Mutating a minibinder against a LuxR-related regulator from Methylobacterium

The surface covered by the binder was largely helical and rich in arginine, with a small hydrophobic patch around a tyrosine. It belonged to a LuxR C-terminal-related transcriptional regulator from Methylobacterium, and the sequence used may be just one domain of that protein.

Target sequence: MSASARDILRLIQQISGAEVAHHVREACMGKRVSLSVVAMMSDAHPFRRILDRPAMAQLIEIVRHDLRRGDHVRFPTRIESAYLRDREARAERLRQLITAGLSTGDIARAARVSSRTVENHRARMRREGLSPQEIQS

Starting binder, 79 residues: MKVRIDKNVIDGILELDITNEKGNEWVVAKLPDGSYIVFLADRPDEGSSFIDEKTEELLINIYKEYKNIEDEVEVEVED

Structure prediction before any mutation:
């Protein structure tokens, strides 16, 4: 299973706290960062400018022993993160409106999406077993 | 590879949903600053973390070529 940027930042937060994790995110946003042991041992590695030596050593041990992945992780940019956050909020609102039993036209207007998007969301909910009857309680 | 491309417009933003024969499904969009975002359809909260650079580049090129389709198309693309 590949590690996401969120997984890596969560590990850094657990090791060194939220402020350090925030600085890593800021330093790495929009970049692909290598998680190979060789790259992480390098003094030039982006994490080393922010993590102290004990924290970096702890992260390397977790990465080498606990995570099986490719050699890199991509960190989202600020605008990418905002886009994904807004998209998730719209998806949640769509789920709520669909569960409430509103028509496709009413949902499209209320959520400011196309009718096709509403119908695609209905289909996705059916595949996941989230029918209006199962959700309305 | 052969892909199915579905067009979605969300609050004025064009997304292409791209599915291959192996069942991989991605979403591509162009952001307001002119950059692109690519993500797995079933893991949108992860962004492009699980997508390698070669695949990301391919999907962005598909977006550039097919952004003007009407609703959907099925095409062969070079990978």
């Amino acid at each position: 299973m590949s590690a996401s940027a969120r997984d890596i930042l969560r590990l850094i937060q657990q090791i060194s706290g939220a402020e350090v994790a925030h600085h890593v995110r800021e330093a790495c946003m929009g970049k692909r960062v290598s998680l190979s042991v060789v790259a992480m041992m390098s003094d030039a590695h982006p994490f080393r400018r922010i993590l102290d030596r004990p924290a970096m050593a702890q992260l390397i041990e977790i990465v080498r022993h606990d995570l099986r992945r490719g050699d890199h992780v991509r960190f989202p940019t600020r605008i990418e993160s905002a886009y994904l956050r807004d998209r998730e909020a719209r998806a949640e609102r769509l789920r709520q409106l669909i569960t409430a039993g509103l028509s496709t036209g009413d949902i499209a207007r209320a959520a400011r999406v196309s009718s096709r998007t509403v119908e695609n969301h209905r289909a996705r909910m059916r595949r996941e077993g989230l029918s209006p009857q199962e959700i309305q309680s | 590879m052969k892909v199915r491309i579905d067009k979605n417009v969300i609050d004025g933003i064009l997304e292409l949903d791209i599915t291959n024969e192996k069942g991989n499904e991605w979403v591509v969009a162009k952001l307001p600053d002119g950059s692109y975002i690519v993500f797995l359809a079933d893991r949108p909260d992860e962004g492009s973390s699980f997508i390698d650079e070669k695949t990301e580049e391919l999907l962005i090129n598909i977006y550039k070529e097919y952004k003007n389709i009407e609703d959907e198309v099925e095409v062969e693309v070079e990978d």

The binder's sheet laid L31, I37 and F39 over the patch formed by the target's I79, Y83 and L84. Around it, acidic binder residues paired with target arginines, and a binder loop ran along the target's N terminus. All structures and outcomes here were computed by prediction, and none was measured in an assay. Each trial was compared with the working design, the best sequence up to that point.

Trial 1 introduced V27I+I51Y. In the binder's third strand, V27 had grazed the target's R87, while the backbone of loop residue I51 had hydrogen-bonded to the target's R32. Predicted binding was much weaker, and the variant could not be placed reliably on the target. Both replacements were bulkier, so crowding was possible, but neither could be singled out.

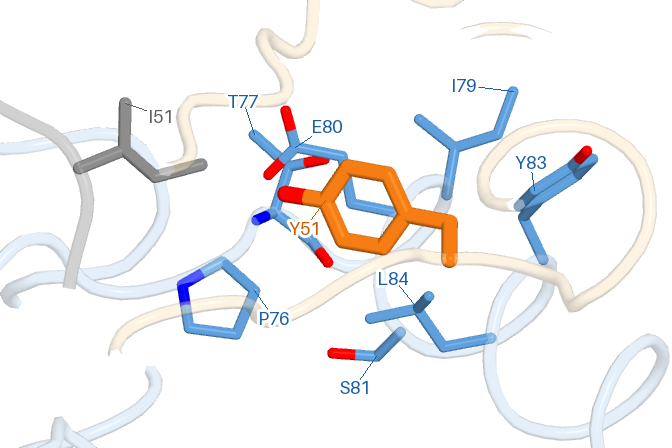
I51Y, with the variant laid onto the earlier pose near target I79, E80, Y83 and L84; close-ups show old side chains in gray, new ones in orange and target residues in blue. Each close-up shows one of several predicted models, with close polar atoms joined by dashes; the text goes by what most predictions agree on, which may be fewer bonds.

Trial 2 tested I51M+E56L, changing the same loop position and a helical glutamate that had formed salt bridges with the target's R32 and R74. The pair was expected to hurt. Neither new residue kept a stable contact, and the binder's S48 and S49 lost their hydrogen bonds to the target. Leucine cannot pair with arginine's charge, which may have loosened this region, although the methionine could also have contributed.

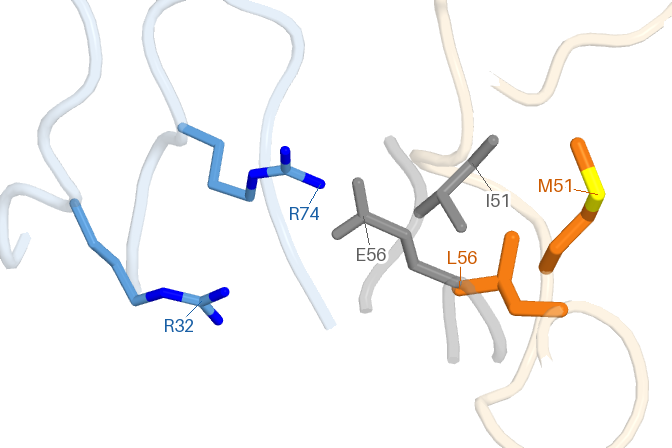
I51M+E56L beside target R32 and R74.

Trial 3 made the single mutation I13R in the second strand, where isoleucine had rested against the target's Y83. Predicted binding was stronger, and this variant became the working design. The arginine formed a salt bridge with the target's D86, despite lying near the like-charged R90. The binder's N8 and V9 also gained hydrogen bonds to the target's T117 and S114, respectively, while E56 lost its bridge to R74. The benefit may have come from a better-seated first strand as well as the new charge pair.

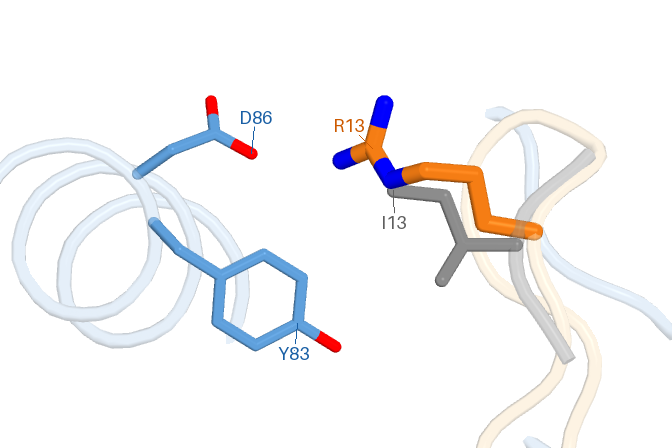
I13R with target Y83 and D86.

Trial 4 combined D6T+T19I. The first-strand D6 had formed a salt bridge with the target's R116, whereas T19 had no lasting contact. Predicted binding was essentially unchanged, and the mutations were set aside. T6 only brushed the target's N120 and I19 stayed clear of the interface, suggesting that the lost bridge had contributed little.

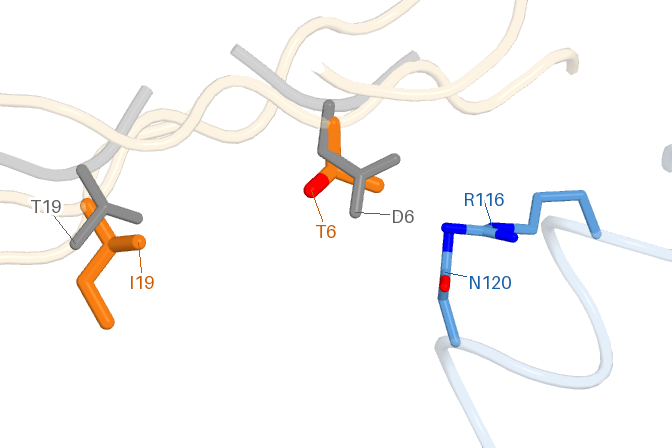
D6T+T19I, with target R116 and N120 drawn.

In trial 5, the mutations were E15L+E53K. The second-strand E15 had hydrogen-bonded to the target's Y83 and paired with R87, and the helical E53 had paired with the target's R32. The variant was expected to be a weaker binder. It adopted a different pose, with L15 against the target's I79 and K53 making no consistent contact. Removing carboxylates from an arginine-rich interface probably disfavored the original arrangement.

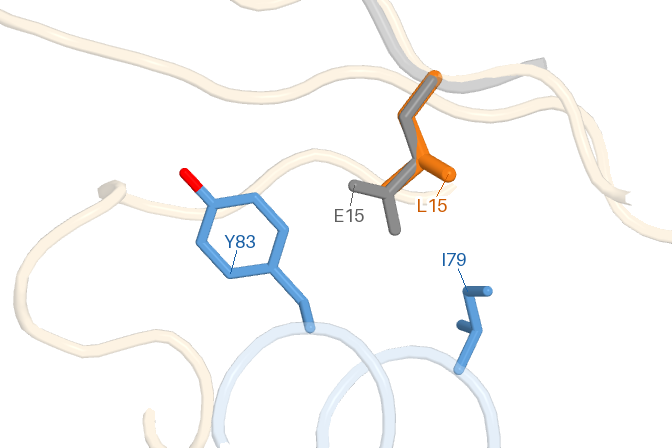
E15L with target I79 and Y83, the old binder laid onto the new pose.

Trial 6 used E15L+D71E, again replacing the partner of the target's Y83 and R87 and also lengthening a loop aspartate that had leaned on the target's R116. Predicted binding was far weaker. The pose shifted, L15 again met the target's I79, and E71 had no settled contact. The shared leucine was the likelier cause, though these pairs did not isolate it.

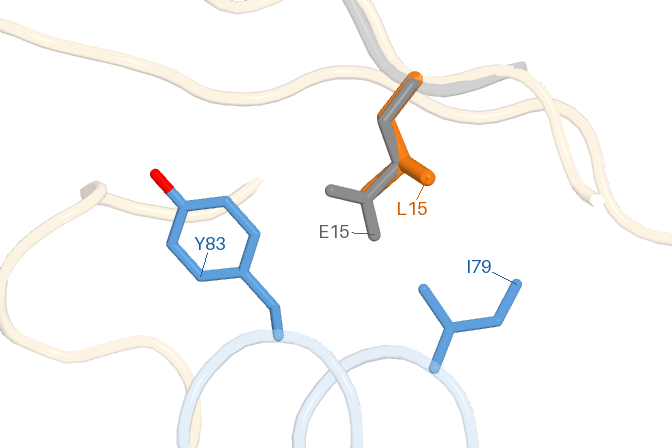
E15L near target I79 and Y83, with the old binder superimposed on the new pose.

Trial 7 examined D6T alone, removing the aspartate paired with the target's R116. It was expected neither to help nor to hurt and was not retained. Threonine again made only glancing contact with the target's N120. This salt bridge appeared dispensable, perhaps because water competes well for exposed charges.

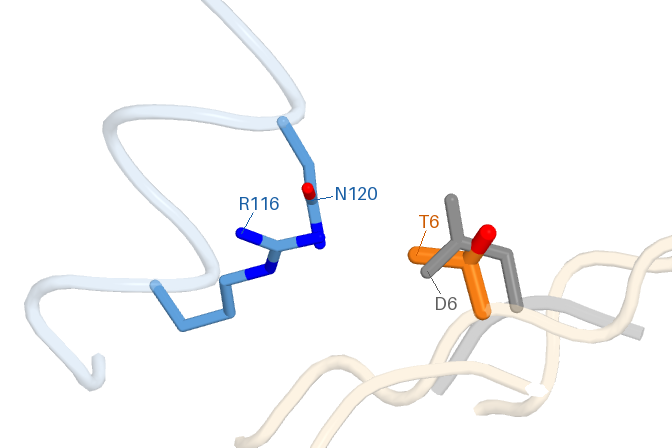
D6T beside target R116 and N120.

Trial 8 introduced V9P+I37R. The backbone of V9 had hydrogen-bonded to the target's S114 and T117, and I37, in the fourth strand, had nestled against the target's E80, Y83 and L84. The combination was expected to hurt badly. P9 only skimmed the target's R112 and V113, while R37 paired with E80 but sat near the positive R74. Either mutation was a plausible cause: proline lacks the backbone NH used in strand pairing, and arginine brought charge to a hydrophobic contact.

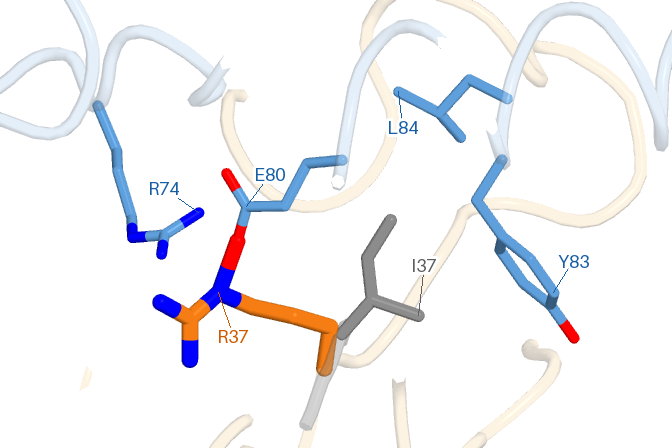
I37R among target R74, E80, Y83 and L84.

Trial 9 tested D11M+L31Y. The loop residue D11 had formed salt bridges with the target's R90 and R112 and a backbone hydrogen bond with R112. The third-strand L31 had lain against the target's I79, E80 and Y83. Predicted binding was much weaker, and no dependable pose emerged. Methionine removed a well-paired charge and tyrosine may have overfilled the patch, but their effects could not be separated.

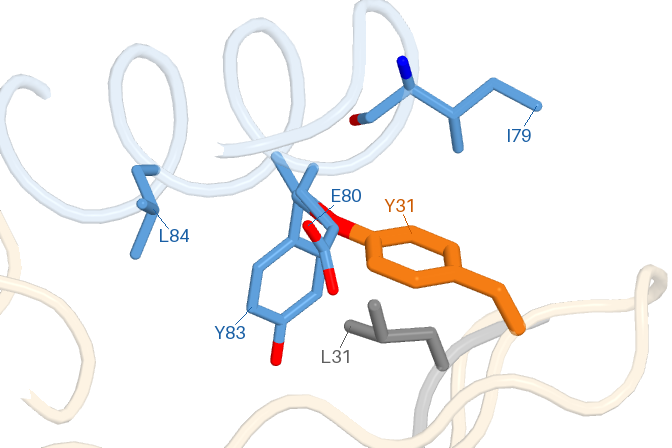
L31Y with target I79, E80, Y83 and L84.

Trial 10 reversed a charge with E15R, at the glutamate that had engaged the target's Y83 and R87. This was expected to be a far weaker binder, and its position on the target was uncertain. An arginine facing R87 would probably have turned attraction into repulsion.

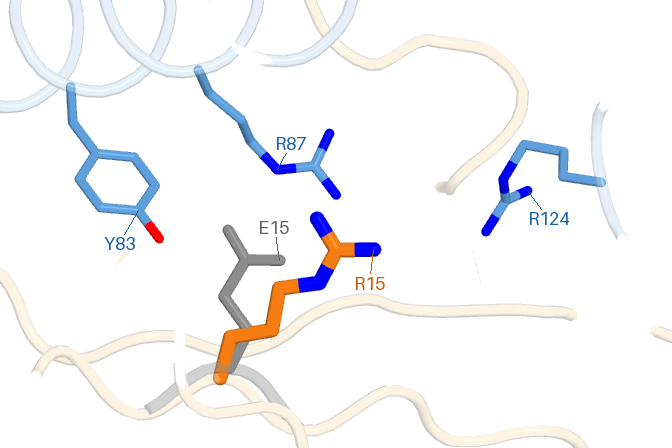
E15R near target Y83, R87 and R124, with the variant laid onto the earlier pose.

Trial 11 made E15L by itself, taking the same polar partner from the target's Y83 and R87. Predicted binding was much weaker. The binder again moved, bringing L15 to the target's I79. Leucine alone was thus enough to upset the pose, and since both neutral and positive replacements fared poorly, the carboxylate probably anchored the sheet.

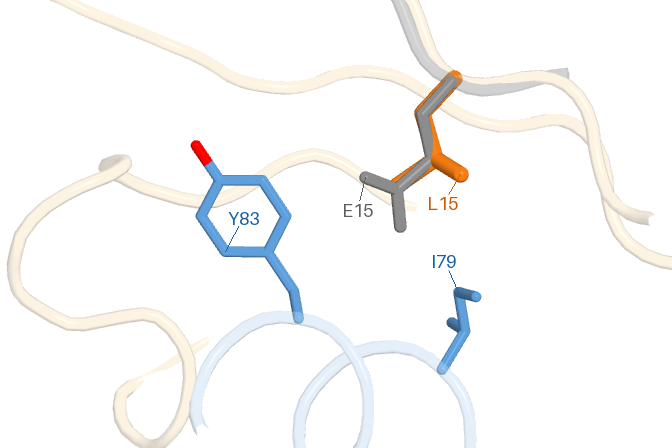
E15L alongside target I79 and Y83, the old binder overlaid on the new pose.

Trial 12 tested D11N, exchanging the aspartate between the target's R90 and R112 for an amide of similar size. The mutation was expected to hurt. Asparagine still touched R90 and kept the backbone hydrogen bond to R112, but the salt bridges disappeared, as did one between the binder's D17 and the target's R124. With shape nearly preserved, the missing negative charge was the likely reason.

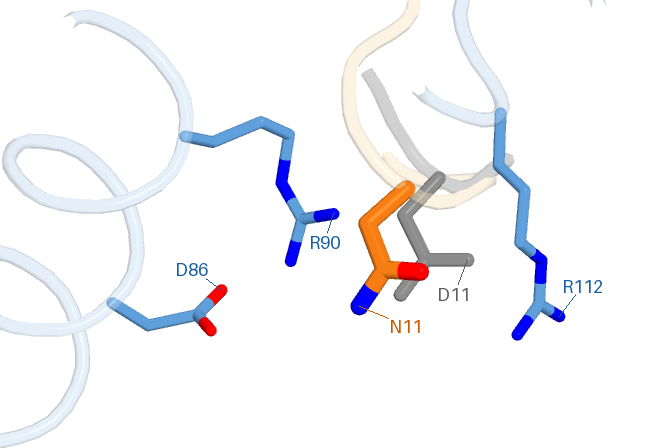
D11N with target D86, R90 and R112.

Trial 13 altered side-chain length with D6E+E53D, at residues that had paired with the target's R116 and R32, respectively. Predicted binding stayed about the same, so the working design stood. E6 reached the target's N120 and R124 instead, and D53 kept the bridge to R32, although the binder's I51 and E56 lost their bonds to that arginine. Gains and losses may have balanced.

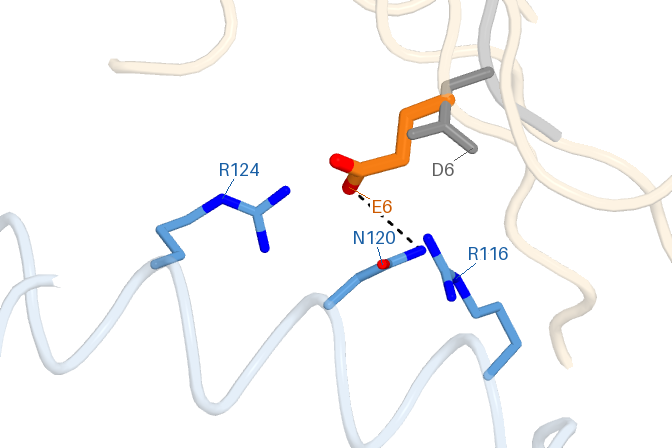
D6E near target R116, N120 and R124.

Trial 14 introduced Y36I in the fourth strand, where tyrosine had only lightly touched the target's E80. Predicted binding was far weaker, with no reliable placement of the binder. The interface contacts did not explain this. The tyrosine may have supported the binder's own fold.

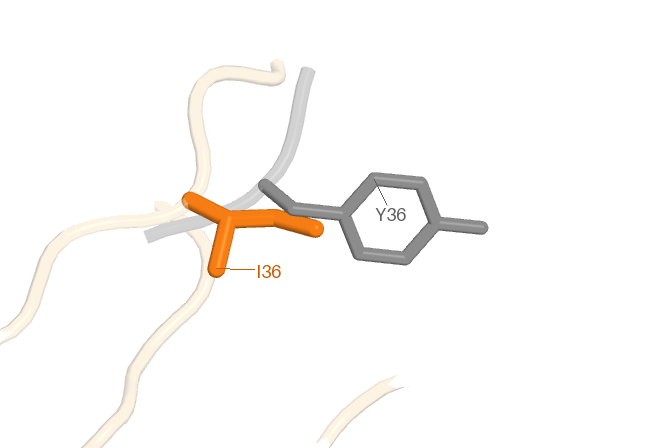
Y36I, with no target residue close enough to be drawn.

Trial 15 combined N8T+F50I. The first-strand N8 had hydrogen-bonded to the target's T117 and N120, and the loop residue F50 had covered the target's S2, A3 and S4. The result was expected to be a weaker binder. T8 scarcely reached T117, I50 touched only S4, and the binder's V9 lost its backbone hydrogen bonds to the target. Shorter reach at either position could have been responsible.

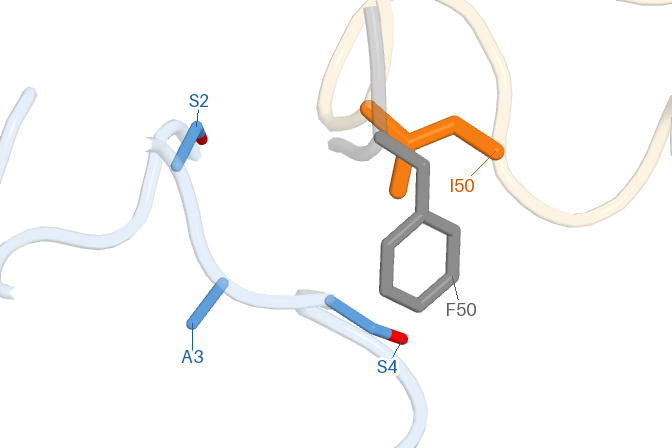
F50I against target S2, A3 and S4.

Trial 16 added a negative charge through S48D, at a loop serine that now only grazed the target's R32 and R74. Predicted binding hardly changed, and the mutation was not kept. D48 brushed the target's S4 and R74 without forming a salt bridge. Merely placing an acid near arginines was apparently not enough.

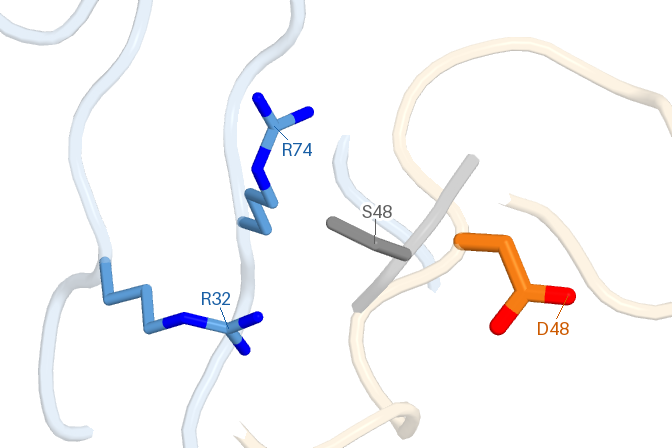
S48D near target R32 and R74.

Trial 17 tested D17I+L40P. The second-strand D17 had paired with the target's R124, while L40, in the fourth strand, had no regular target contact. Together the mutations were expected to help, and both entered the working design. I17 lay just within reach of the target's N120, and P40 remained off the interface. Elsewhere, the binder's E25 gained a salt bridge to the target's R127 and F39 settled against Y83. A small adjustment of the sheet might explain the gain, which could not be assigned to either mutation.

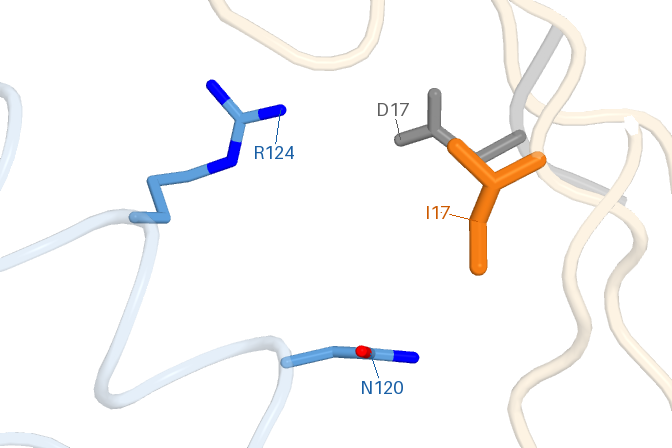
D17I with target N120 and R124.

Trial 18 introduced R13Q+F50I. R13 had paired with the target's D86 while lying near R90, and F50 had spanned the target's S2 through S4. Predicted binding was weaker. Q13 made no persistent contact, and I50 touched S2 and S4 but not A3. Both variants carrying F50I had now fared worse, hinting that the broad ring suited this segment, although each also carried another mutation.

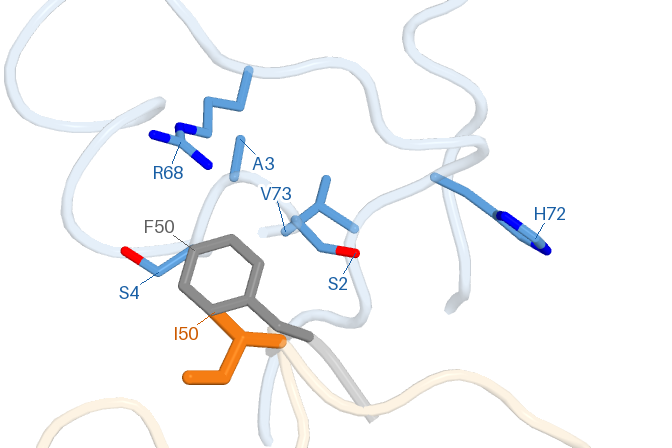
F50I among target S2, A3, S4, R68, H72 and V73.

Trial 19 made A29V+D45E. The third-strand A29 had touched the target's Y83, and the loop residue D45 had rested on the target's R6. The variant was expected to be a stronger binder and became the working design. Both new residues kept the same partners, so the contacts offered no clear explanation, though slightly larger side chains may have fitted more closely. The binder's R13 lost both its bridge to the target's D86 and its proximity to R90, suggesting that the bridge was not essential.

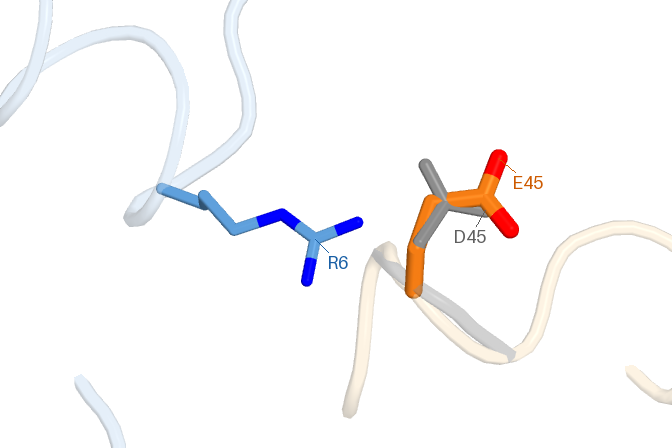
D45E beside target R6.

That variant was the best overall, carrying I13R+D17I+A29V+L40P+D45E. Its predicted binding was much stronger than that of the starting design, and its interface was modelled with confidence.

Final binder: MKVRIDKNVIDGRLELIITNEKGNEWVVVKLPDGSYIVFPADRPEEGSSFIDEKTEELLINIYKEYKNIEDEVEVEVED

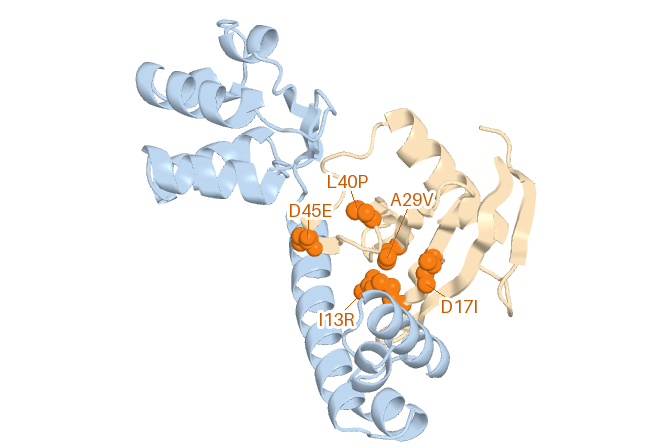
The whole final complex, with the target in pale blue, the binder in pale orange and side chains that differ from the start as orange spheres.

The predictions favored a hydrophobic center surrounded by well-placed acids. The clearest requirements were glutamate at binder position 15, facing the target's Y83 and R87, and aspartate at 11, between the target's R90 and R112. Nonpolar residues at binder positions 29, 31, 37 and 39 covered the patch around the target's I79, Y83 and L84. Arginine was preferred to isoleucine at 13, where it finally rested on the target's Y83. Evidence from paired mutations also supported keeping the binder's N8 and V9 for hydrogen bonding around the target's S114 to N120, F50 against its N terminus, and acids at 53 and 56 facing its R32.

The predictions argued against removing the negative charge at binder position 11 or 15, and against replacing Y36 with isoleucine despite its slight contact. Less certainly, they disfavored proline at 9, tyrosine at 31, arginine at 37 and larger residues at 27 or 51. Acids were not equally valuable everywhere: those at 6 and 17 could be given up, and a new one at 48 brought no predicted benefit.